The starting design is a 93-residue helical minibinder that sets its third and fourth helices against a largely acidic, loop-rich surface of its target, a YopX protein domain-containing protein.

Target sequence: MEDRHLYRGKRTLTDNMWVYWDGFSGVQPNTVIEEETICQCTGLKDKNGKLIWENDILSGHIDDEFPEDETRKRVVWHENGWCTNEPGCDDYEALDDFDSENFEVIGNMIDNPELLEV

Starting binder: SLSPEEAAAIVKKLREENPEARALFEEAIAKIKEIQEKIKNAKGEEEKEELKIQLIGNKFVYRRKFYRLLVKGDKEYAKLVYRAMGVVLFASQ

This is the structural model for those sequences.
Amino acid sequence: MEDRHLYRGKRTLTDNMWVYWDGFSGVQPNTVIEEETICQCTGLKDKNGKLIWENDILSGHIDDEFPEDETRKRVVWHENGWCTNEPGCDDYEALDDFDSENFEVIGNMIDNPELLEV
Amino acid sequence: SLSPEEAAAIVKKLREENPEARALFEEAIAKIKEIQEKIKNAKGEEEKEELKIQLIGNKFVYRRKFYRLLVKGDKEYAKLVYRAMGVVLFASQ
């Protein structure tokens, strides 16, 4: 129910707060959403059990033995699925259980674009 | 820590035994050479530094791809390969 049919977006003309809805019920008629901010839920959770959304920024490392390989990457739809993409790389990796086990959501590209800058 | 000779031997054995790893290694080398060529042809120090950062980032991307390929089968081997690939990819200039 709370999987890939869930959406969120920023409410315009008031306070830029996130509004959440599902694909079956839709957004309340008196709510205007900034279209460029609409994010879909991926259906996966991060290592802390937090849902991962489109445009989320993930941070982590592949194994506790290698803490120096800390990376940040964004969640994006690419070709036929949810993927992650690291800044400066033209490579896309499928979002899967590996990310759920090793990465945590630290923000998103709409609220926190600076988290992926240099 | 692994010597260059030890790392090379680990990577050679992996490539001989694992077709997916062999294909991934060819991809990694091709990407690294592509970026190295861009660095060689860079017009100024700013562009060159950006490309060097990209080169380092891509080497880590591929180290993680090898780990990810192997970890479900044998986590200790995946860690060994991660270390060996670090030596191999960062030694190529």
């Amino acid at each position: 129910m709370e999987d890939r049919h869930l959406y969120r977006g920023k409410r315009t003309l008031t306070d830029n707060m996130w509004v959440y809805w599902d694909g079956f019920s839709g957004v309340q008629p008196n709510t205007v959403i900034e279209e460029e901010t609409i994010c879909q839920c991926t259906g996966l959770k991060d290592k802390n059990g937090k849902l991962i959304w489109e445009n989320d920024i993930l941070s982590g490392h592949i194994d506790d033995e290698f803490p120096e390989d800390e990376t940040r990457k964004r969640v994006v739809w690419h070709e036929n699925g949810w993927c992650t993409n690291e800044p400066g790389c033209d490579d896309y990796e499928a979002l899967d259980d590996f990310d759920s086990e090793n990465f945590e959501v630290i923000g998103n590209m709409i609220d926190n674009p600076e988290l992926l800058e240099v | 820590s692994l010597s260059p000779e030890e790392a090379a031997a680990i990577v050679k054995k992996l490539r001989e035994e694992n077709p997916e790893a062999r294909a991934l290694f060819e991809e990694a080398i091709a990407k690294i050479k592509e970026i190295q060529e861009k660095i060689k042809n860079a017009k100024g120090e700013e562009e060159k530094e950006e490309l060097k950062i990209q080169l380092i980032g891509n080497k880590f991307v591929y180290r993680r791809k090898f780990y990810r390929l192997l970890v479900k089968g044998d986590k200790e081997y995946a860690k060994l390969v991660y270390r060996a690939m670090g030596v191999v990819l960062f030694a190529s200039q």

Salt bridges run across the interface, while binder side chains also rest on the target's hydrophobic I62, F66 and F98. Every structure and outcome here is a computed prediction, and none has been checked by experiment. Each substitution is made in the binder, on the running best, and is carried forward only where stated.

## Design 1: Y82I

Problem: Y82, in helix 4, lies against target I62 and F66 and hydrogen-bonds to target D69. After Y82I, does predicted binding go down?

Solution: Yes, it goes down sharply, and the binder can no longer be placed with confidence. Isoleucine lacks both the ring and the hydroxyl, and either loss could matter.

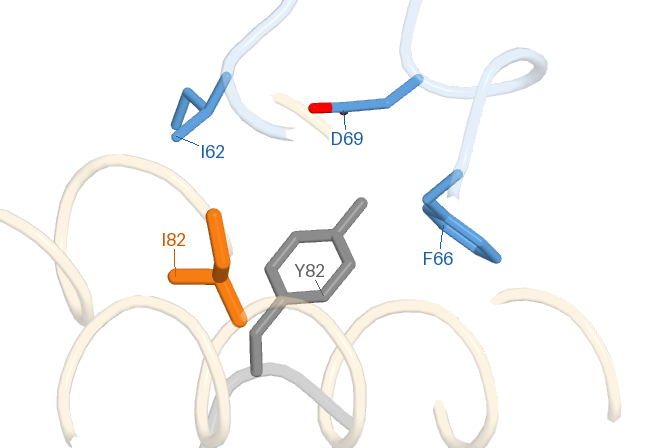
Y82I beside target I62, F66 and D69, with the old side chain gray, the new one orange and target residues blue. In every panel, a dashed line is a polar contact in that particular model; the description keeps to bonds found in a majority of the models.

## Design 2: V71F

Problem: V71, in helix 3, only grazes target F98. Does V71F reduce predicted binding?

Solution: Yes, it reduces it. The new ring meets target F98, but binder Y67 loses its hold on target D63, and binder K79 stops packing against target E65. The extra bulk probably unsettles these neighbours.

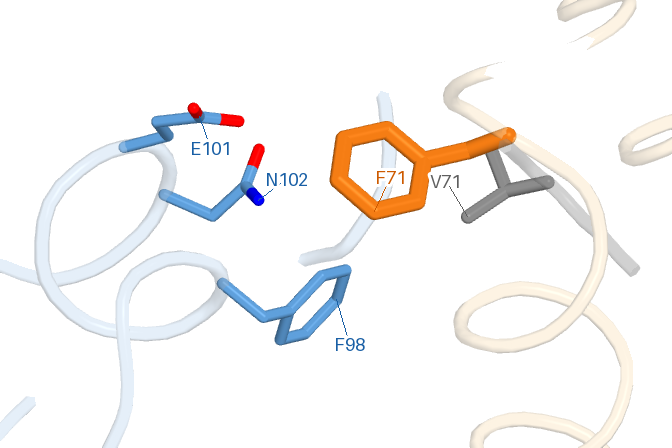
V71F near target F98, E101 and N102.

## Design 3: F60L

Problem: F60, in helix 3, rests against target D69. What is F60L likely to do to binding?

Solution: Likely very little. Leucine makes no lasting target contact, which suggests that the ring's contact is dispensable.

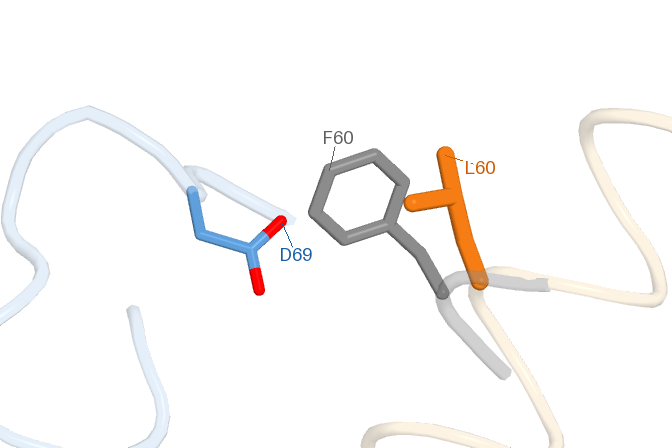
F60L beside target D69.

## Design 4: V61A

Problem: V61, in helix 3, brushes target E86, C89 and D91. How does the V61A variant bind compared with the running best?

Solution: It is predicted to bind about as well. Alanine still skims target E86 and C89, and binder N58 gains a hydrogen bond to the backbone of target G88, with no clear net benefit.

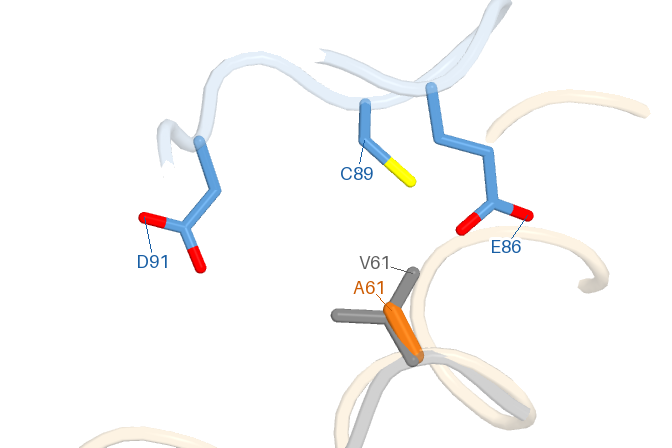
V61A with target E86, C89 and D91.

## Design 5: R83D

Problem: R83, in helix 4, forms a salt bridge with target E65 and leans on target F66. Is R83D likely to harm binding?

Solution: Yes, it is likely harmful. Aspartate keeps the contact with target F66 but loses the salt bridge, and its negative charge probably suits this acidic patch poorly.

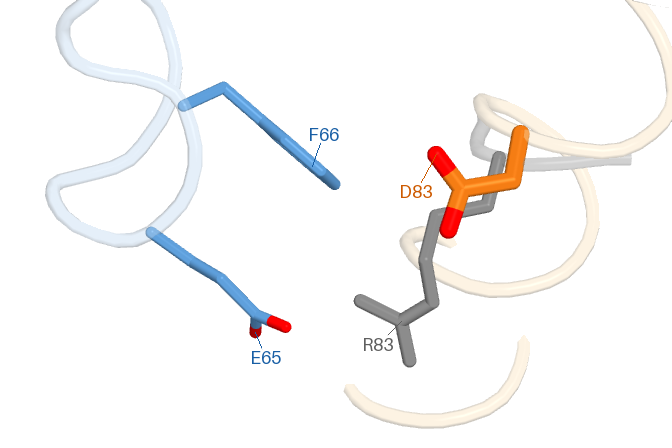
R83D beside target E65 and F66.

## Design 6: G57Q

Problem: G57, in helix 3, just reaches target C89. Is the G57Q variant a stronger binder?

Solution: Yes, it is predicted to be stronger, and G57Q is carried forward. Glutamine hydrogen-bonds to the backbone of target P87, while binder R68 and V71 settle against target E93 and F98, respectively. A long polar side chain may help by reaching a loop that glycine can hardly engage.

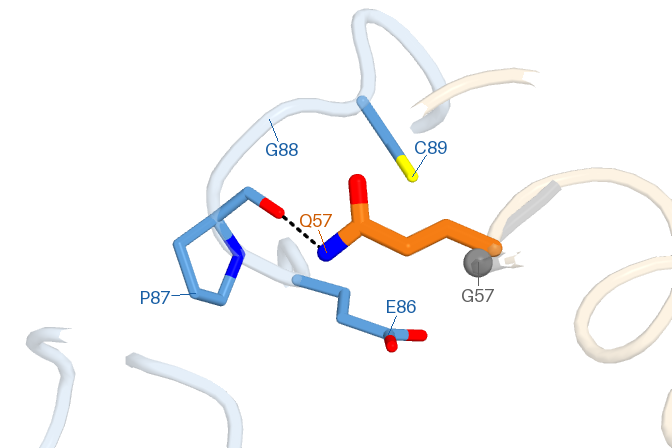
G57Q alongside target E86, P87, G88 and C89.

## Design 7: S92L

Problem: S92, in the binder's tail, has no persistent target contact. After S92L, does predicted binding go down?

Solution: No, it stays about level. Leucine finds no regular partner either, as expected away from the interface.

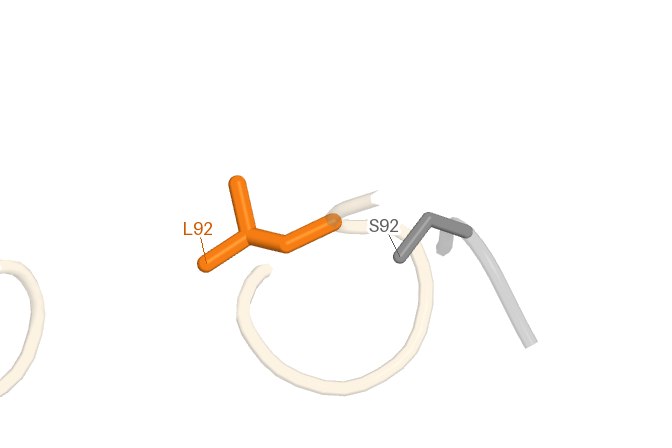
S92L, with no target residue near enough to show.

## Design 8: R83K

Problem: Binder R83 still pairs with target E65 and touches target F66. Does R83K reduce binding?

Solution: No, predicted binding holds. Lysine preserves both contacts. Taken with R83D, this suggests that positive charge matters here more than arginine's particular shape.

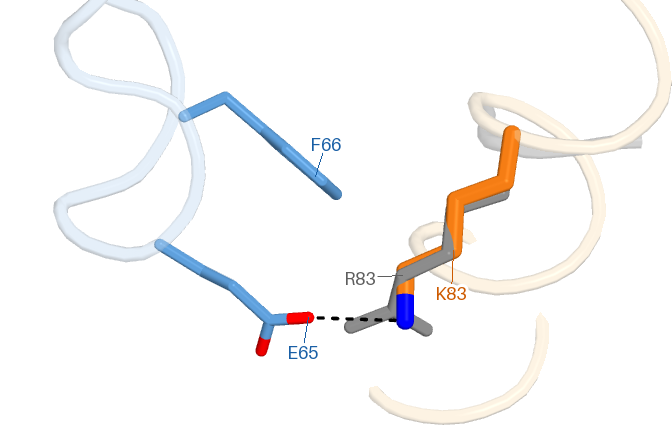
R83K beside target E65 and F66.

## Design 9: V61A

Problem: With G57Q in place, binder V61 lightly touches target E86, C89 and D91. What is V61A likely to do to binding on this background?

Solution: Likely enhance it, and the running best becomes G57Q+V61A. As before, alanine skims target E86 and C89, and binder N58 bonds to the backbone of target G88. These contacts do not explain the different outcome, though the benefit may depend on binder Q57, one helical turn away.

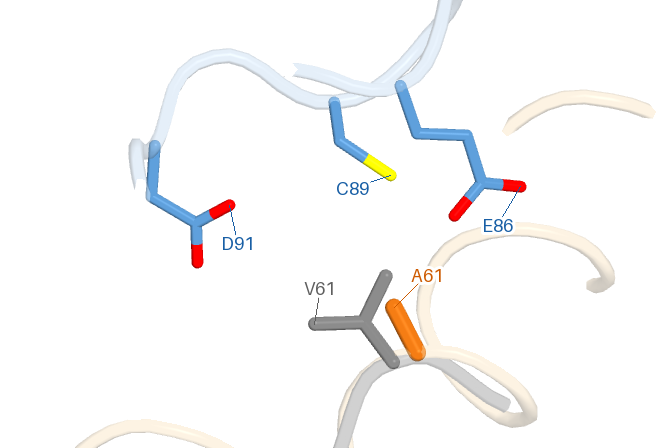
V61A near target E86, C89 and D91.

## Design 10: E50A

Problem: E50, in helix 3, makes no sustained contact with the target. How does the E50A variant bind compared with the running best?

Solution: Its modelled binding is much the same. Alanine also stays out of the interface, so the removed charge probably has little influence there.

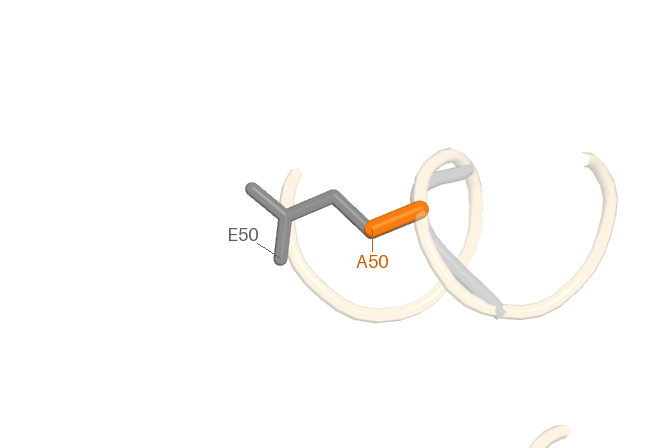
E50A, with no target residue close enough to draw.

## Design 11: K79N

Problem: K79, in helix 4, lies along target D63, E65 and F66, forming a salt bridge with that glutamate. Is K79N likely to harm binding?

Solution: Yes, it is likely very harmful. Asparagine hydrogen-bonds to target E65 and touches target F66, but the salt bridge goes, and binder V71 slips off target F98. Lysine's length and charge may both count.

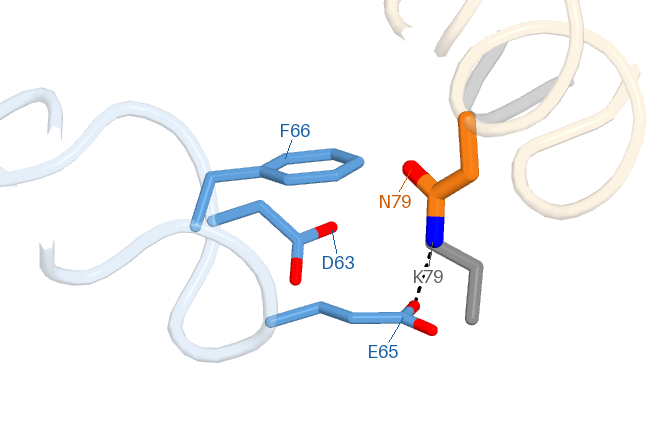
K79N with target D63, E65 and F66.

## Design 12: Y62L

Problem: Y62, in helix 3, makes only glancing contact with target D91. Is the Y62L variant a stronger binder?

Solution: No, it is predicted to be weaker. Leucine has no stable target contact, binder K79 leaves target D63, and binder E27 and E34 no longer sit near target D91 and D90. Separating like charges should help, so the contacts explain this only partly. Tyrosine may support the binder's positioning.

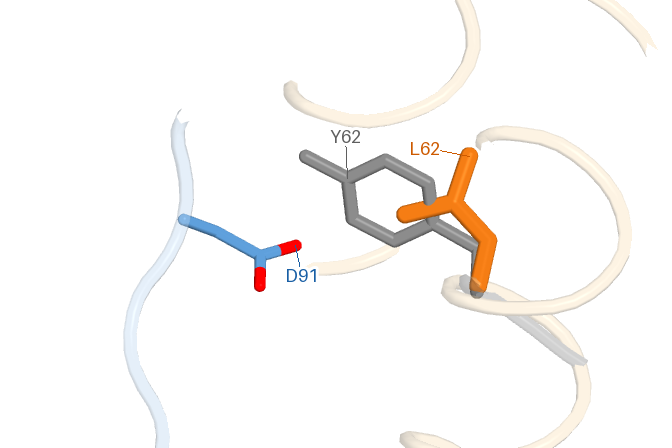
Y62L near target D91.

## Design 13: R64H

Problem: R64, in helix 3, presses against target I62, D69 and T71, hydrogen-bonds to that threonine, and forms salt bridges with target D69 and E86. After R64H, does predicted binding go down?

Solution: Yes, it falls steeply, and no reliable bound arrangement emerges. Shorter and mostly neutral, histidine probably cannot span the two acids.

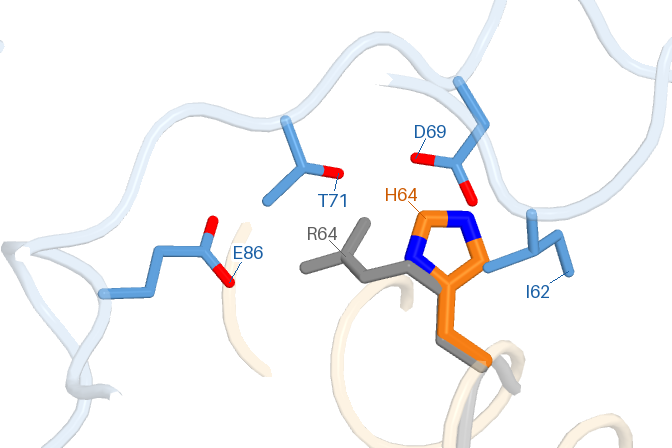
R64H, laid onto the earlier design's pose, with target I62, D69, T71 and E86.

## Design 14: R68N

Problem: R68, in helix 3, forms salt bridges with target E93, D96 and D99. It also bonds to the backbone of target A94, rests on target E93 and F98, and sits near the target's positive K73. Does R68N reduce predicted binding?

Solution: Yes, it reduces it greatly. Asparagine retains only target F98. Binder Y67 and V71 lose that ring and binder K79 loses target D63, although binder I53 gains target V118. Arginine's reach into the acidic cluster appears to anchor the region.

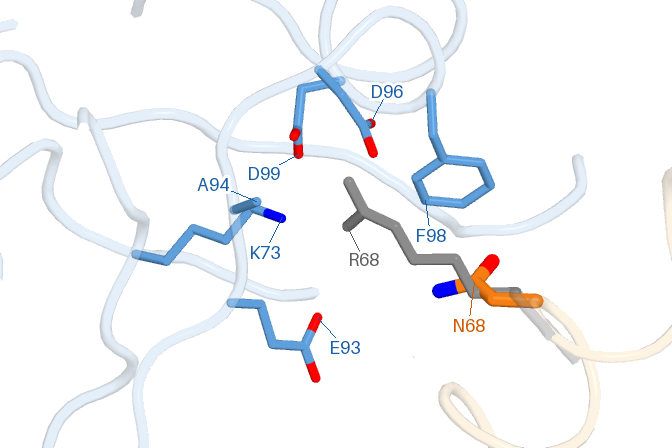
R68N among target K73, E93, A94, D96, F98 and D99.

## Design 15: K65P

Problem: K65, in helix 3, forms a salt bridge with target D91. What is K65P likely to do to binding?

Solution: Likely diminish it severely, and the binder's placement becomes uncertain. Proline removes the charge and probably distorts the helix, two effects this design cannot separate.

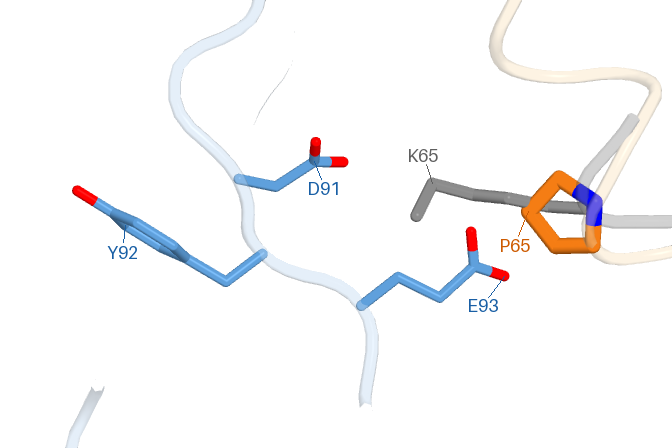
K65P, overlaid on the earlier design's pose, with target D91, Y92 and E93.

## Design 16: A61H

Problem: A61, in helix 3, sits at the edge of contact with target E86 and C89. How does the A61H variant bind compared with the running best?

Solution: It is predicted to bind more tightly, and A61H is kept. Histidine hydrogen-bonds to target E86 and D91 and fits against target C89 and D91. Its polar ring plausibly supplies bonds that neither valine nor alanine can offer.

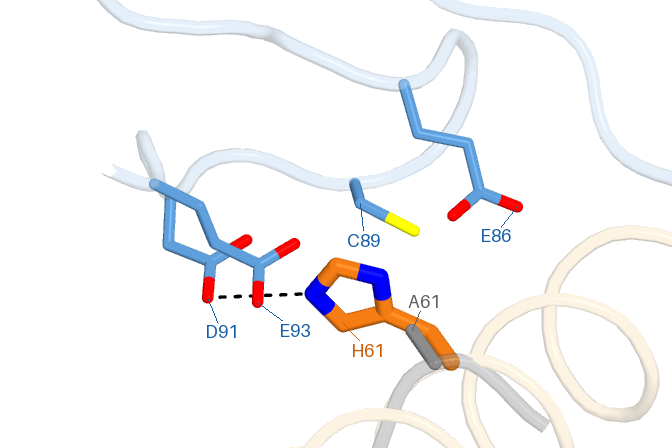
A61H with target E86, C89, D91 and E93.

## What this target wants

The best design overall is G57Q+V61H relative to the start, and its predicted binding is far better.

Final binder: SLSPEEAAAIVKKLREENPEARALFEEAIAKIKEIQEKIKNAKGEEEKEELKIQLIQNKFHYRRKFYRLLVKGDKEYAKLVYRAMGVVLFASQ

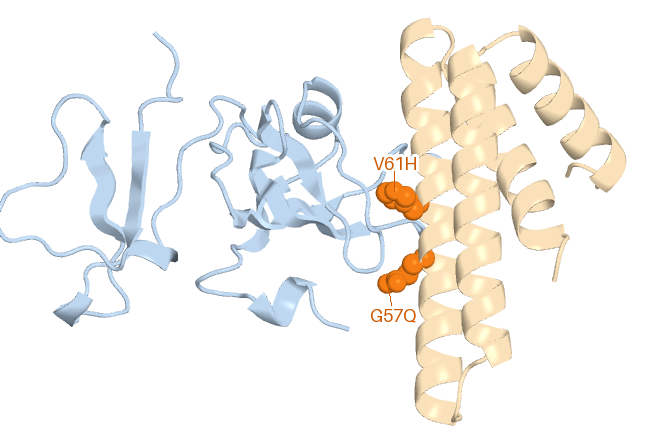
The final complex, with the target pale blue, the binder pale orange and side chains that differ from the start as orange spheres.

The predictions favor long, positive side chains facing the target's acids. Binder R64, R68 and K79 appear to carry the interface, together with the aromatic Y82. Binder K65 adds salt bridges, and position 83 accepts arginine or lysine.

They also favor polar side chains facing the target loop from E86 to D91: histidine at binder position 61 and glutamine at 57. The glutamine's role may be indirect, since its bond to target P87 is absent from the final model, where binder Q54 and N58 bond to the backbone of target G88.

On the binder, the predictions argue against shorter, neutral replacements at 64, 68 and 79, isoleucine at 82, aspartate at 83, proline at 65, phenylalanine at 71 and leucine at 62. The substitutions tried at 50, 60 and 92 make little predicted difference.